# Minibinder design against an HPF/RaiA family protein

The target is an HPF/RaiA family ribosome-associated protein from unclassified Roseateles.

Target sequence: MQVLLQSDTHIAATQLTSDHLSALAKEQLDRFGDRITRVEAHLSDVKGHAKTADAVVLCSLEARLKGMEPLVVKEEAGNIHQAIDGAMRKLKRALATALEKQEPRGNSKADLVADLDAEPSA

Starting binder sequence: GFIIEIDDDGNSETRFSSGHRLFLFRNKDGTPNELRFFNPDGVKLTEEEYEEELERLRSDPQQYRFLLEMLEFWRAARQ

Computed backbone of the complex, before any changes:
């Protein structure tokens, strides 16, 4: 899964920001990993004149899926970290919903983890 | 502004709107292996030239901060 982070001019994103995004996507979206080809994040400021804690960061996340239209979510927050985290929660939920429509029986191979050697069931 | 692309191994390429490009390559254990910085003309800069270019870029706070923190990260990781 490729990860792309685009930062607008007024956003103070760093390499640590991109590392956080990449680790978060890998951790939170791992069960969808075969279906997701690319995750793109776009960071922007809502007002453009923030000098105080009133700054609002917009994070737009797009997941590109195999054989499906992309999913896009947006989150506004008071800082970059919160905006990314909130957007990722929304994206995970949207992915779960969209992919459950393709797997209505509940017998996912991801649910058949061999740790317990258990019989799969719906 | 800038764009960062990150592959499965954690290697990254950063493209700044100025035309500068910055590459970070990582070892299998995730530690930094190599840092490459290119000016808008595509010339690879040495570490000394990186510092000189960084001084020229003080007027661009976003790019300056990014490059400074990356250079500090790189130097700390080599030790």
């Amino acid at each position: 899964m490729q990860v792309l982070l685009q930062s607008d001019t007024h956003i103070a994103a760093t390499q640590l920001t991109s590392d956080h995004l990449s680790a978060l996507a890998k951790e939170q979206l791992d069960r969808f990993g075969d279906r997701i080809t690319r995750v793109e994040a776009h960071l922007s400021d809502v007002k453009g004149h923030a000098k105080t804690a009133d700054a609002v960061v917009l994070c737009s996340l797009e997941a590109r899926l195999k054989g499906m239209e992309p999913l896009v979510v947006k989150e506004e927050a008071g800082n970059i970290h919160q905006a990314i985290d909130g957007a990722m929660r929304k994206l995970k939920r949207a992915l779960a919903t969209a992919l459950e429509k393709q797997e209505p029986r509940g017998n996912s191979k991801a649910d058949l983890v061999a740790d317990l050697d258990a019989e799969p069931s719906a | 502004g800038f764009i960062i692309e990150i592959d499965d191994d954690g290697n990254s390429e950063t493209r700044f709107s100025s035309g500068h490009r910055l590459f970070l390559f990582r070892n299998k254990d995730g530690t930094p292996n190599e840092l490459r910085f290119f000016n808008p003309d595509g010339v690879k800069l040495t570490e000394e030239e990186y510092e000189e270019e960084l001084e020229r870029l003080r007027s661009d706070p976003q790019q300056y901060r990014f490059l400074l923190e990356m250079l500090e990260f790189w130097r700390a990781a080599r030790q």

Nothing here was tested in the lab, so all structures and effects on binding are computed predictions.

1. The first mutant puts G1Y, F2N and I6W into the starting binder, and it comes out far behind in the prediction. Originally, binder G1 hydrogen-bonds to target T9, while binder F2 and I6 pair their backbones with target S7 and V3. The mutant cannot be placed reliably on the target, so its contacts are unknown. Tryptophan may be too large for the space beside target V3, S18 and S22, but the replacements cannot be judged separately.

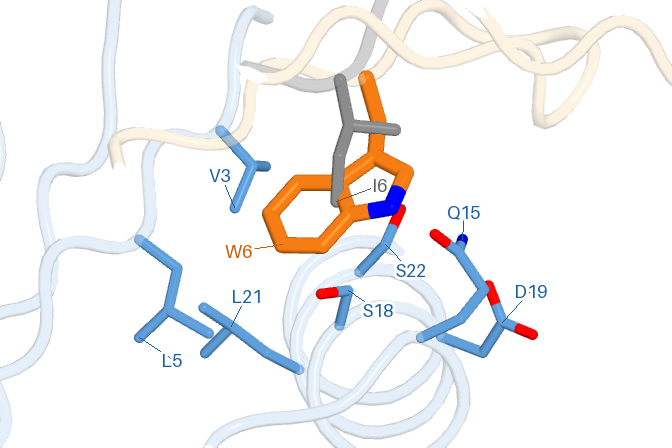
Binder I6W near target V3, S18 and S22, with the old side chain in gray, the new one in orange and target residues in blue. These views use one predicted model apiece and draw its polar contacts as dashes; the description keeps to bonds found in a majority of the models.

2. I6T alone, in the binder's first strand, is predicted to improve binding. Isoleucine rests against target V3, S18 and S22. Threonine keeps the backbone pairing with target V3 and trades that packing for a hydrogen bond to target S18. A small, strand-friendly side chain with a hydroxyl probably suits this serine-lined spot better than a purely nonpolar one. This mutant becomes the best design so far.

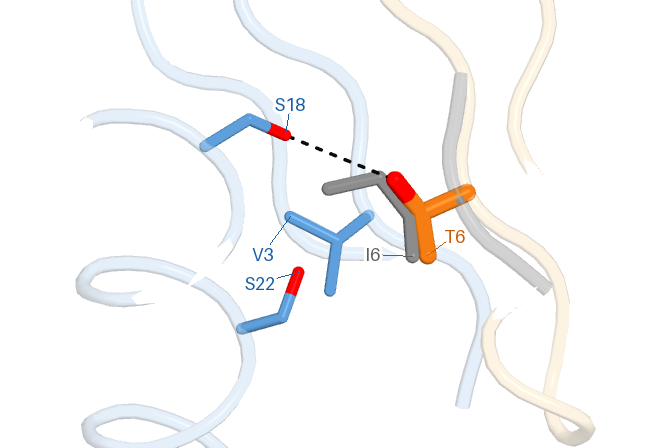
Binder I6T with target V3, S18 and S22.

3. Q62V, in the binder's second helix, is computed to be unfavorable. Glutamine hydrogen-bonds to target S7 and to the backbone of target D8 and I11, and it lies against target T9. Valine only grazes target T9, I11 and A12. Its short, nonpolar side chain cannot supply those hydrogen bonds, which likely explains the loss.

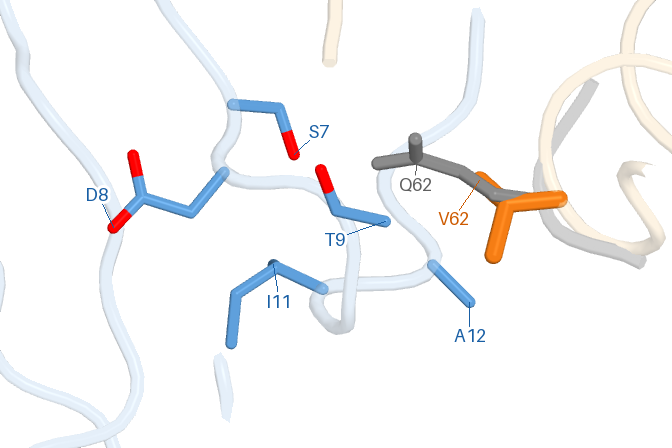
Binder Q62V with target S7, D8, T9, I11 and A12.

4. With F2R in the binder's first strand, predicted affinity is much lower. Phenylalanine sits against target S7 and A13. Arginine keeps the backbone pairing with target S7 but exchanges the packing for a hydrogen bond to the backbone of target A13. Meanwhile, binder Q62 loses its hydrogen bonds to target S7, D8 and I11, suggesting that the long, charged side chain disturbs a more valuable network nearby.

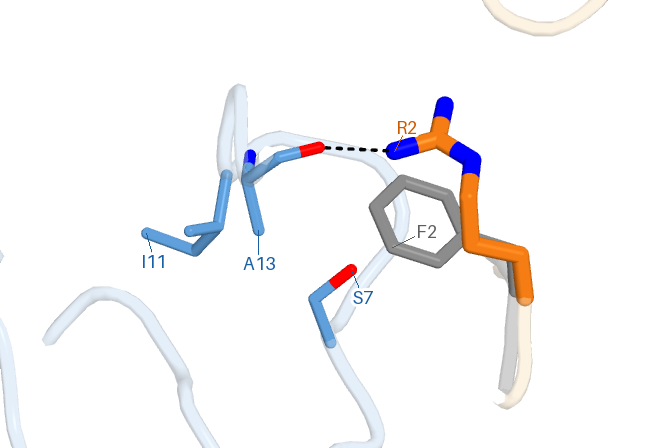
Binder F2R with target S7, I11 and A13.

5. Combining G1N, F2V and E5A leaves predicted affinity about the same. Binder N1 leans on target D8, where glycine had a hydrogen bond to target T9. Binder V2 retains only its backbone pairing, and A5 gives up glutamate's packing against target L4 and salt bridge with target R38. Binder Q62 gains a hydrogen bond to the backbone of target S7, which may offset some losses. The I6T design remains the best so far.

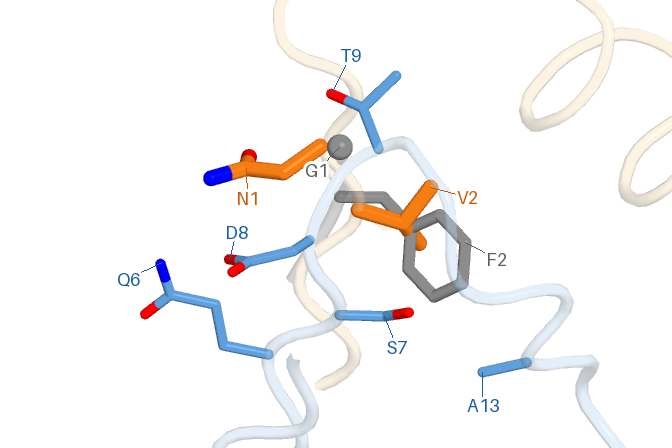
Binder F2V and G1N with target S7, D8, T9 and A13.

6. F2I, R26N and F66S together are predicted to destabilize the complex severely. Binder I2 still pairs with and touches target S7. In the binder's third strand, N26 loses arginine's salt bridge to target D19, and in its second helix, S66 hardly reaches target T14 and Q15, which phenylalanine covered. These losses probably outweigh a new hydrogen bond from binder E69 to target T14, though no replacement is isolated.

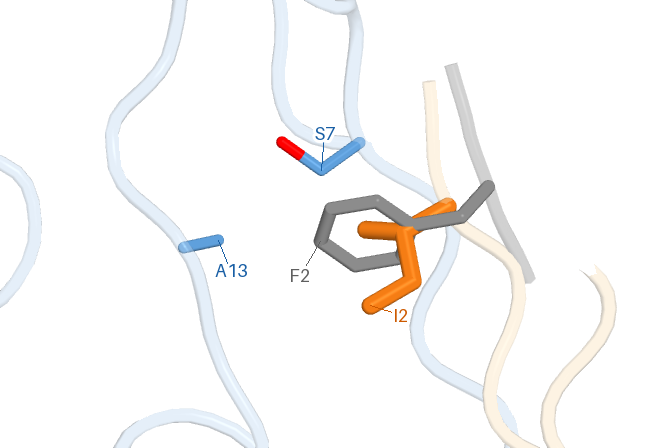
Binder F2I with target S7 and A13.

7. The mutant carrying I3V, E5P and D8E falls far behind in the prediction. Beforehand, binder I3 and E5 lie against target L4, and binder D8 hydrogen-bonds to the backbone of target M1. No dependable arrangement of the new complex emerges. Proline is a plausible cause, because it lacks a backbone NH and tends to distort strands, but the other replacements may contribute.

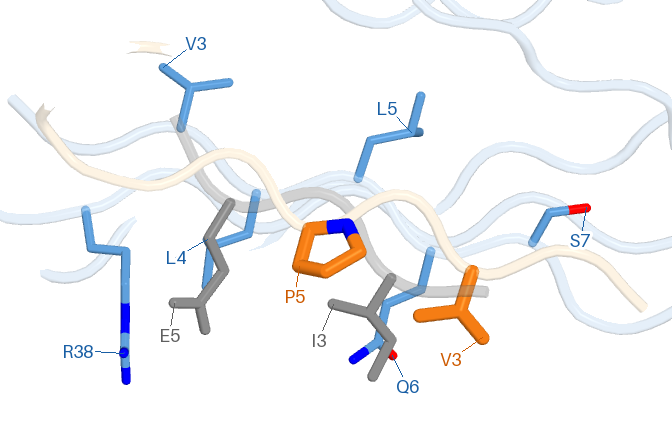
Binder I3V and E5P with target L4, Q6 and R38.

8. F2L, I4F and E69K are jointly computed to be highly unfavorable. In the best design so far, binder I4 pairs with target L5 and fits against target L5 and S18, while binder E69 just brushes target T14. The mutant's position on the target is too uncertain to read contacts from. A ring at binder position 4 might crowd the paired strands, although this combination cannot establish that.

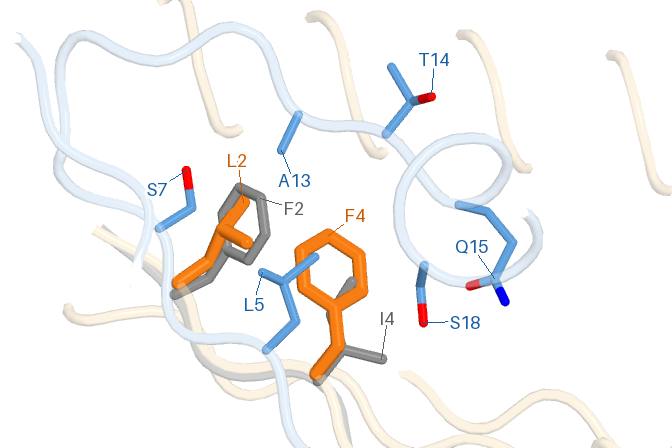
Binder I4F and F2L with target L5, S7, A13 and S18.

9. I4L, D8S and S12N in combination are predicted to impair binding. Binder L4 keeps its backbone pairing and its contact with target S18, but its side chain leaves target L5. Binder S8 lets go of target M1, and N12 lacks serine's hydrogen bond to target Q15. New packing of binder F2 against target L5 and binder E69 against target T14 apparently fails to compensate.

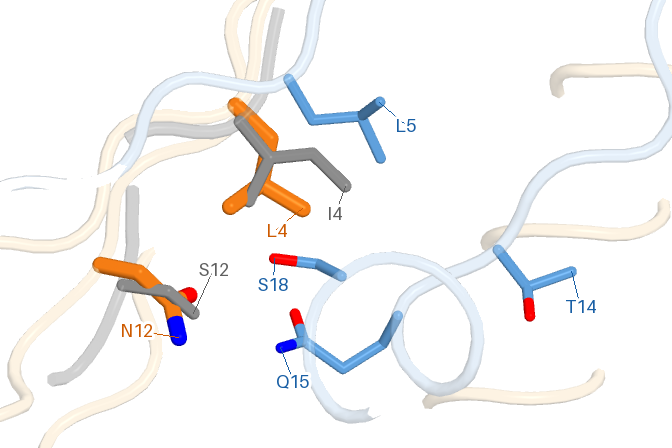
Binder I4L and S12N with target L5, Q15 and S18.

10. When F2N, D8I and R65I are made together, predicted affinity is far lower. Binder N2 keeps the backbone pairing without phenylalanine's packing, I8 loses the hydrogen bond to target M1, and I65 loses a faint contact with target A12. The hydrogen bonds from binder G1 to target T9 and from binder Q62 to target S7 also disappear. Loosening at both ends of the binder's first strand is a reasonable explanation.

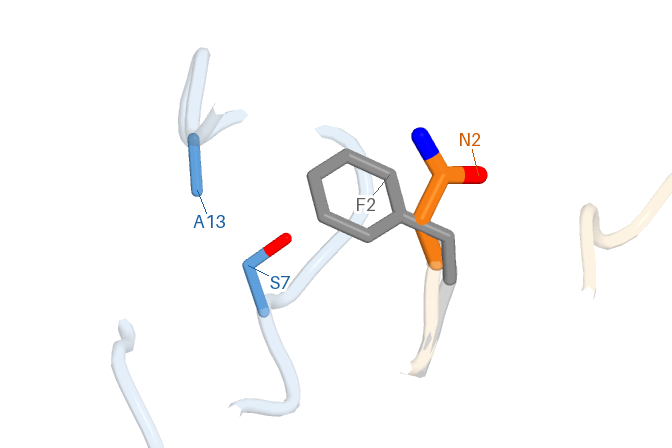
Binder F2N with target S7 and A13.

11. The Q62Y mutant comes out behind in the prediction. Tyrosine settles against target H10, I11 and A12, but reproduces none of glutamine's hydrogen bonds to target S7, D8 and I11. Taken with Q62V, this suggests that the exposed backbone of this target loop is better served by an amide that donates and accepts hydrogen bonds than by packing alone.

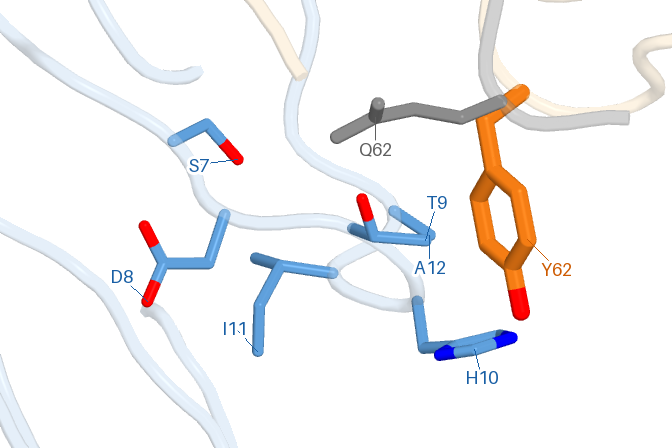
Binder Q62Y with target S7, D8, H10, I11 and A12.

12. F2L, I3T and F73M together are predicted to stabilize the complex. Binder L2 maintains pairing and packing with target S7 but no longer lies against target A13. Binder T3 stays against target L4 while leaving target Q6. Binder position 73, in the second helix, has no lasting contact with the target before or after. The contacts do not explain the gain, and no single replacement can be credited. All three join I6T in the best design so far.

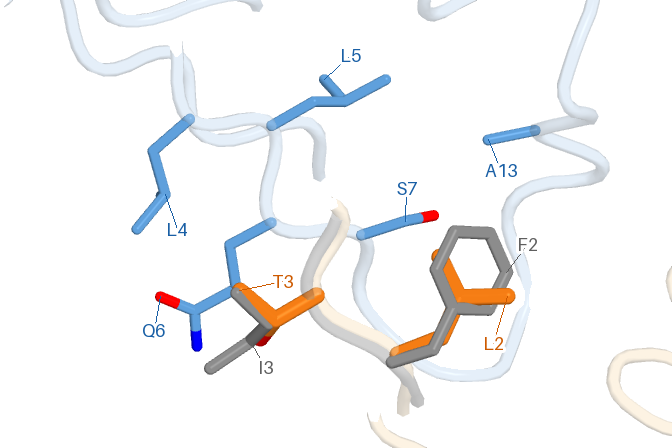
Binder F2L and I3T with target L4, Q6, S7 and A13.

13. I4F on its own is predicted to impair binding greatly. Phenylalanine preserves isoleucine's contacts with target L5 and S18 and also reaches target Q15, while binder T3 picks up target Q6. However, binder T6 loses its hydrogen bond to target S18, and binder R65 comes away from target A12. The larger ring seems to gain its extra contact by upsetting the fit of other residues.

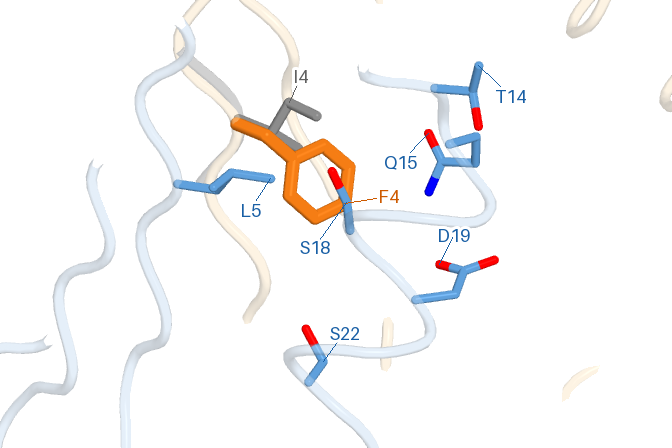
Binder I4F with target L5, Q15 and S18.

14. E69M, in the binder's second helix, is computed to be strongly unfavorable. Methionine rests against target T14, which glutamate only skims, but binder R65 loses its packing against target A12. Binder E69 is about one helical turn from R65, so its negative charge may help hold that arginine in place. The target contacts alone do not account for so large a drop.

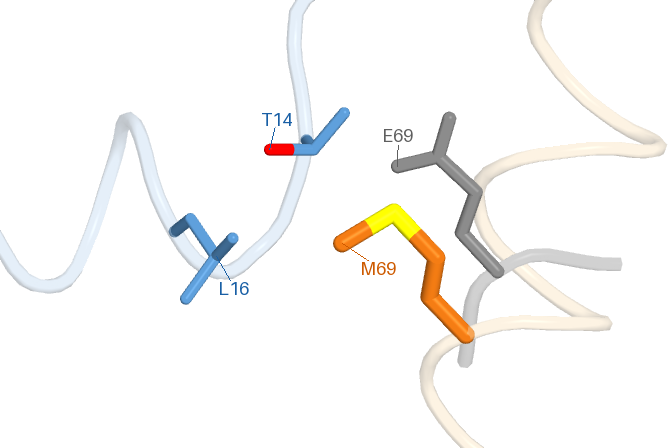
Binder E69M with target T14 and L16.

15. With T46S in a binder loop, L54I in the first helix and Y64H in the second, the mutant ends up far behind in the prediction. None of the original residues is in steady contact with the target, yet the mutant has no trustworthy modelled placement. An effect on the binder's own fold is possible, but the interface contacts offer no explanation.

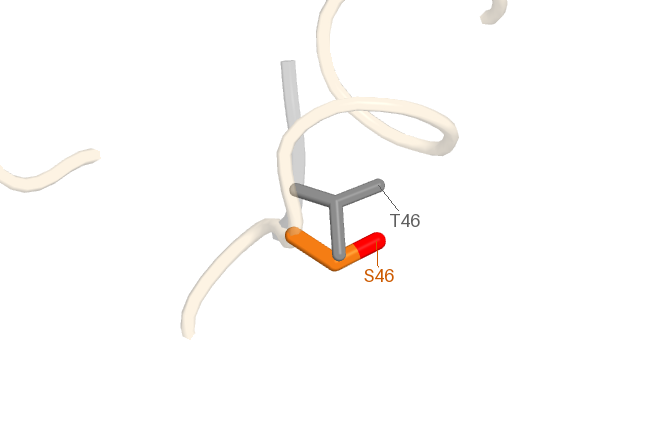
Binder T46S, with the mutant overlaid on the earlier design's pose and no target residue near enough to draw.

16. L57R, in the binder's first helix, is predicted to destabilize the complex considerably. Neither side chain engages the target consistently, but binder L2 stops packing against target S7. Leucine may support the binder's interior, where a charge would be poorly tolerated and could shift the binding strand indirectly.

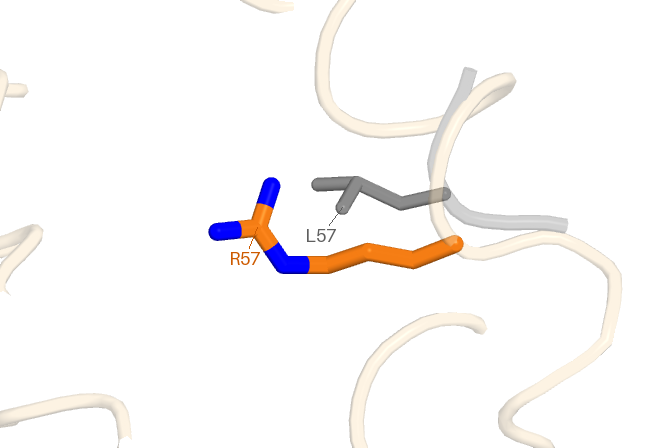
Binder L57R, with no target residue near enough to draw.

17. N33R, S59N and Q63M together come out roughly level in the prediction. They lie in the binder's fourth strand, a loop and the second helix, respectively. None makes a persistent target contact before or after, which is consistent with the neutral result. The replacements are not carried forward.

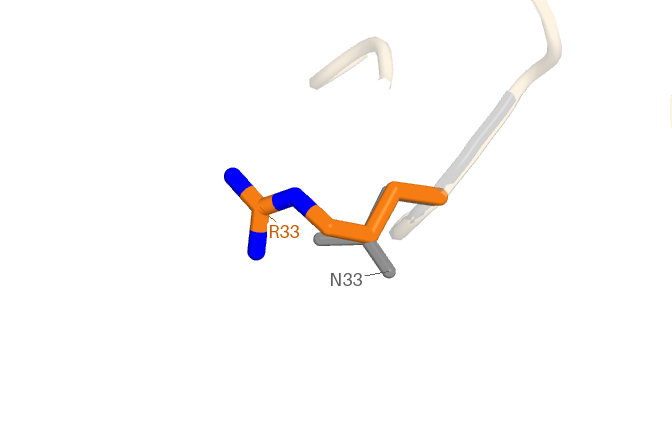
Binder N33R, with no target residue within drawing range.

18. For L24A, in the binder's third strand, predicted affinity is much lower. Leucine lies against target Q15, whereas alanine falls short of the target, and binder R65 also loses its packing against target A12. Shortening the side chain probably leaves a gap beside target Q15 and may weaken the binder's own core.

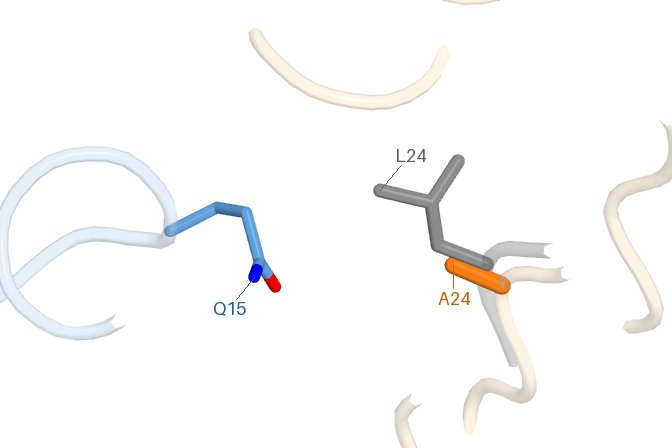
Binder L24A with target Q15.

The best design overall is mutant 12, which carries F2L, I3T, I6T and F73M. It comes out far ahead of the starting binder in the prediction, and its interface is modelled with confidence.

Final binder sequence: GLTIETDDDGNSETRFSSGHRLFLFRNKDGTPNELRFFNPDGVKLTEEEYEEELERLRSDPQQYRFLLEMLEMWRAARQ

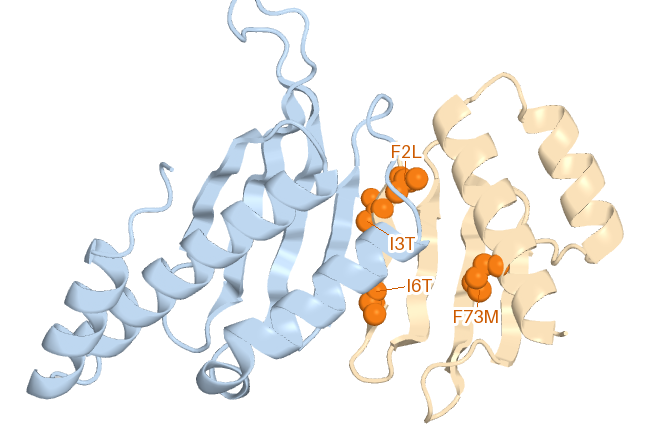
The whole final complex, with the target in pale blue, the binder in pale orange and side chains that differ from the start as orange spheres.

The predictions favor a binder whose first strand pairs, through positions 2, 4 and 6, with the backbone of target S7, L5 and V3. Binder position 2 accommodates a nonpolar side chain such as leucine or phenylalanine. Position 4 does best with isoleucine among the residues tried, and position 6 prefers threonine, which can hydrogen-bond to target S18, over isoleucine.

Around that strand, the predictions favor glutamine at binder position 62, hydrogen-bonded to target S7 and the adjoining loop, and leucine at position 24 against target Q15. The favored design also surrounds target Q15 with binder S12, F66 and M70, and links binder D8 to target M1 and binder R26 to target D19, although the separate value of these contacts is untested. The salt bridge from binder E5 to target R38 appears dispensable in at least one combination.

The predictions argue against arginine at binder position 2, phenylalanine at 4, a shortened side chain at 24 and the loss of the amide at 62. Tryptophan at 6 and proline within the first strand are suspect, though seen only alongside other replacements. Keeping binder L57 and E69 is also favored despite their having little or no contact with the target, perhaps because they help hold the binding surface in shape.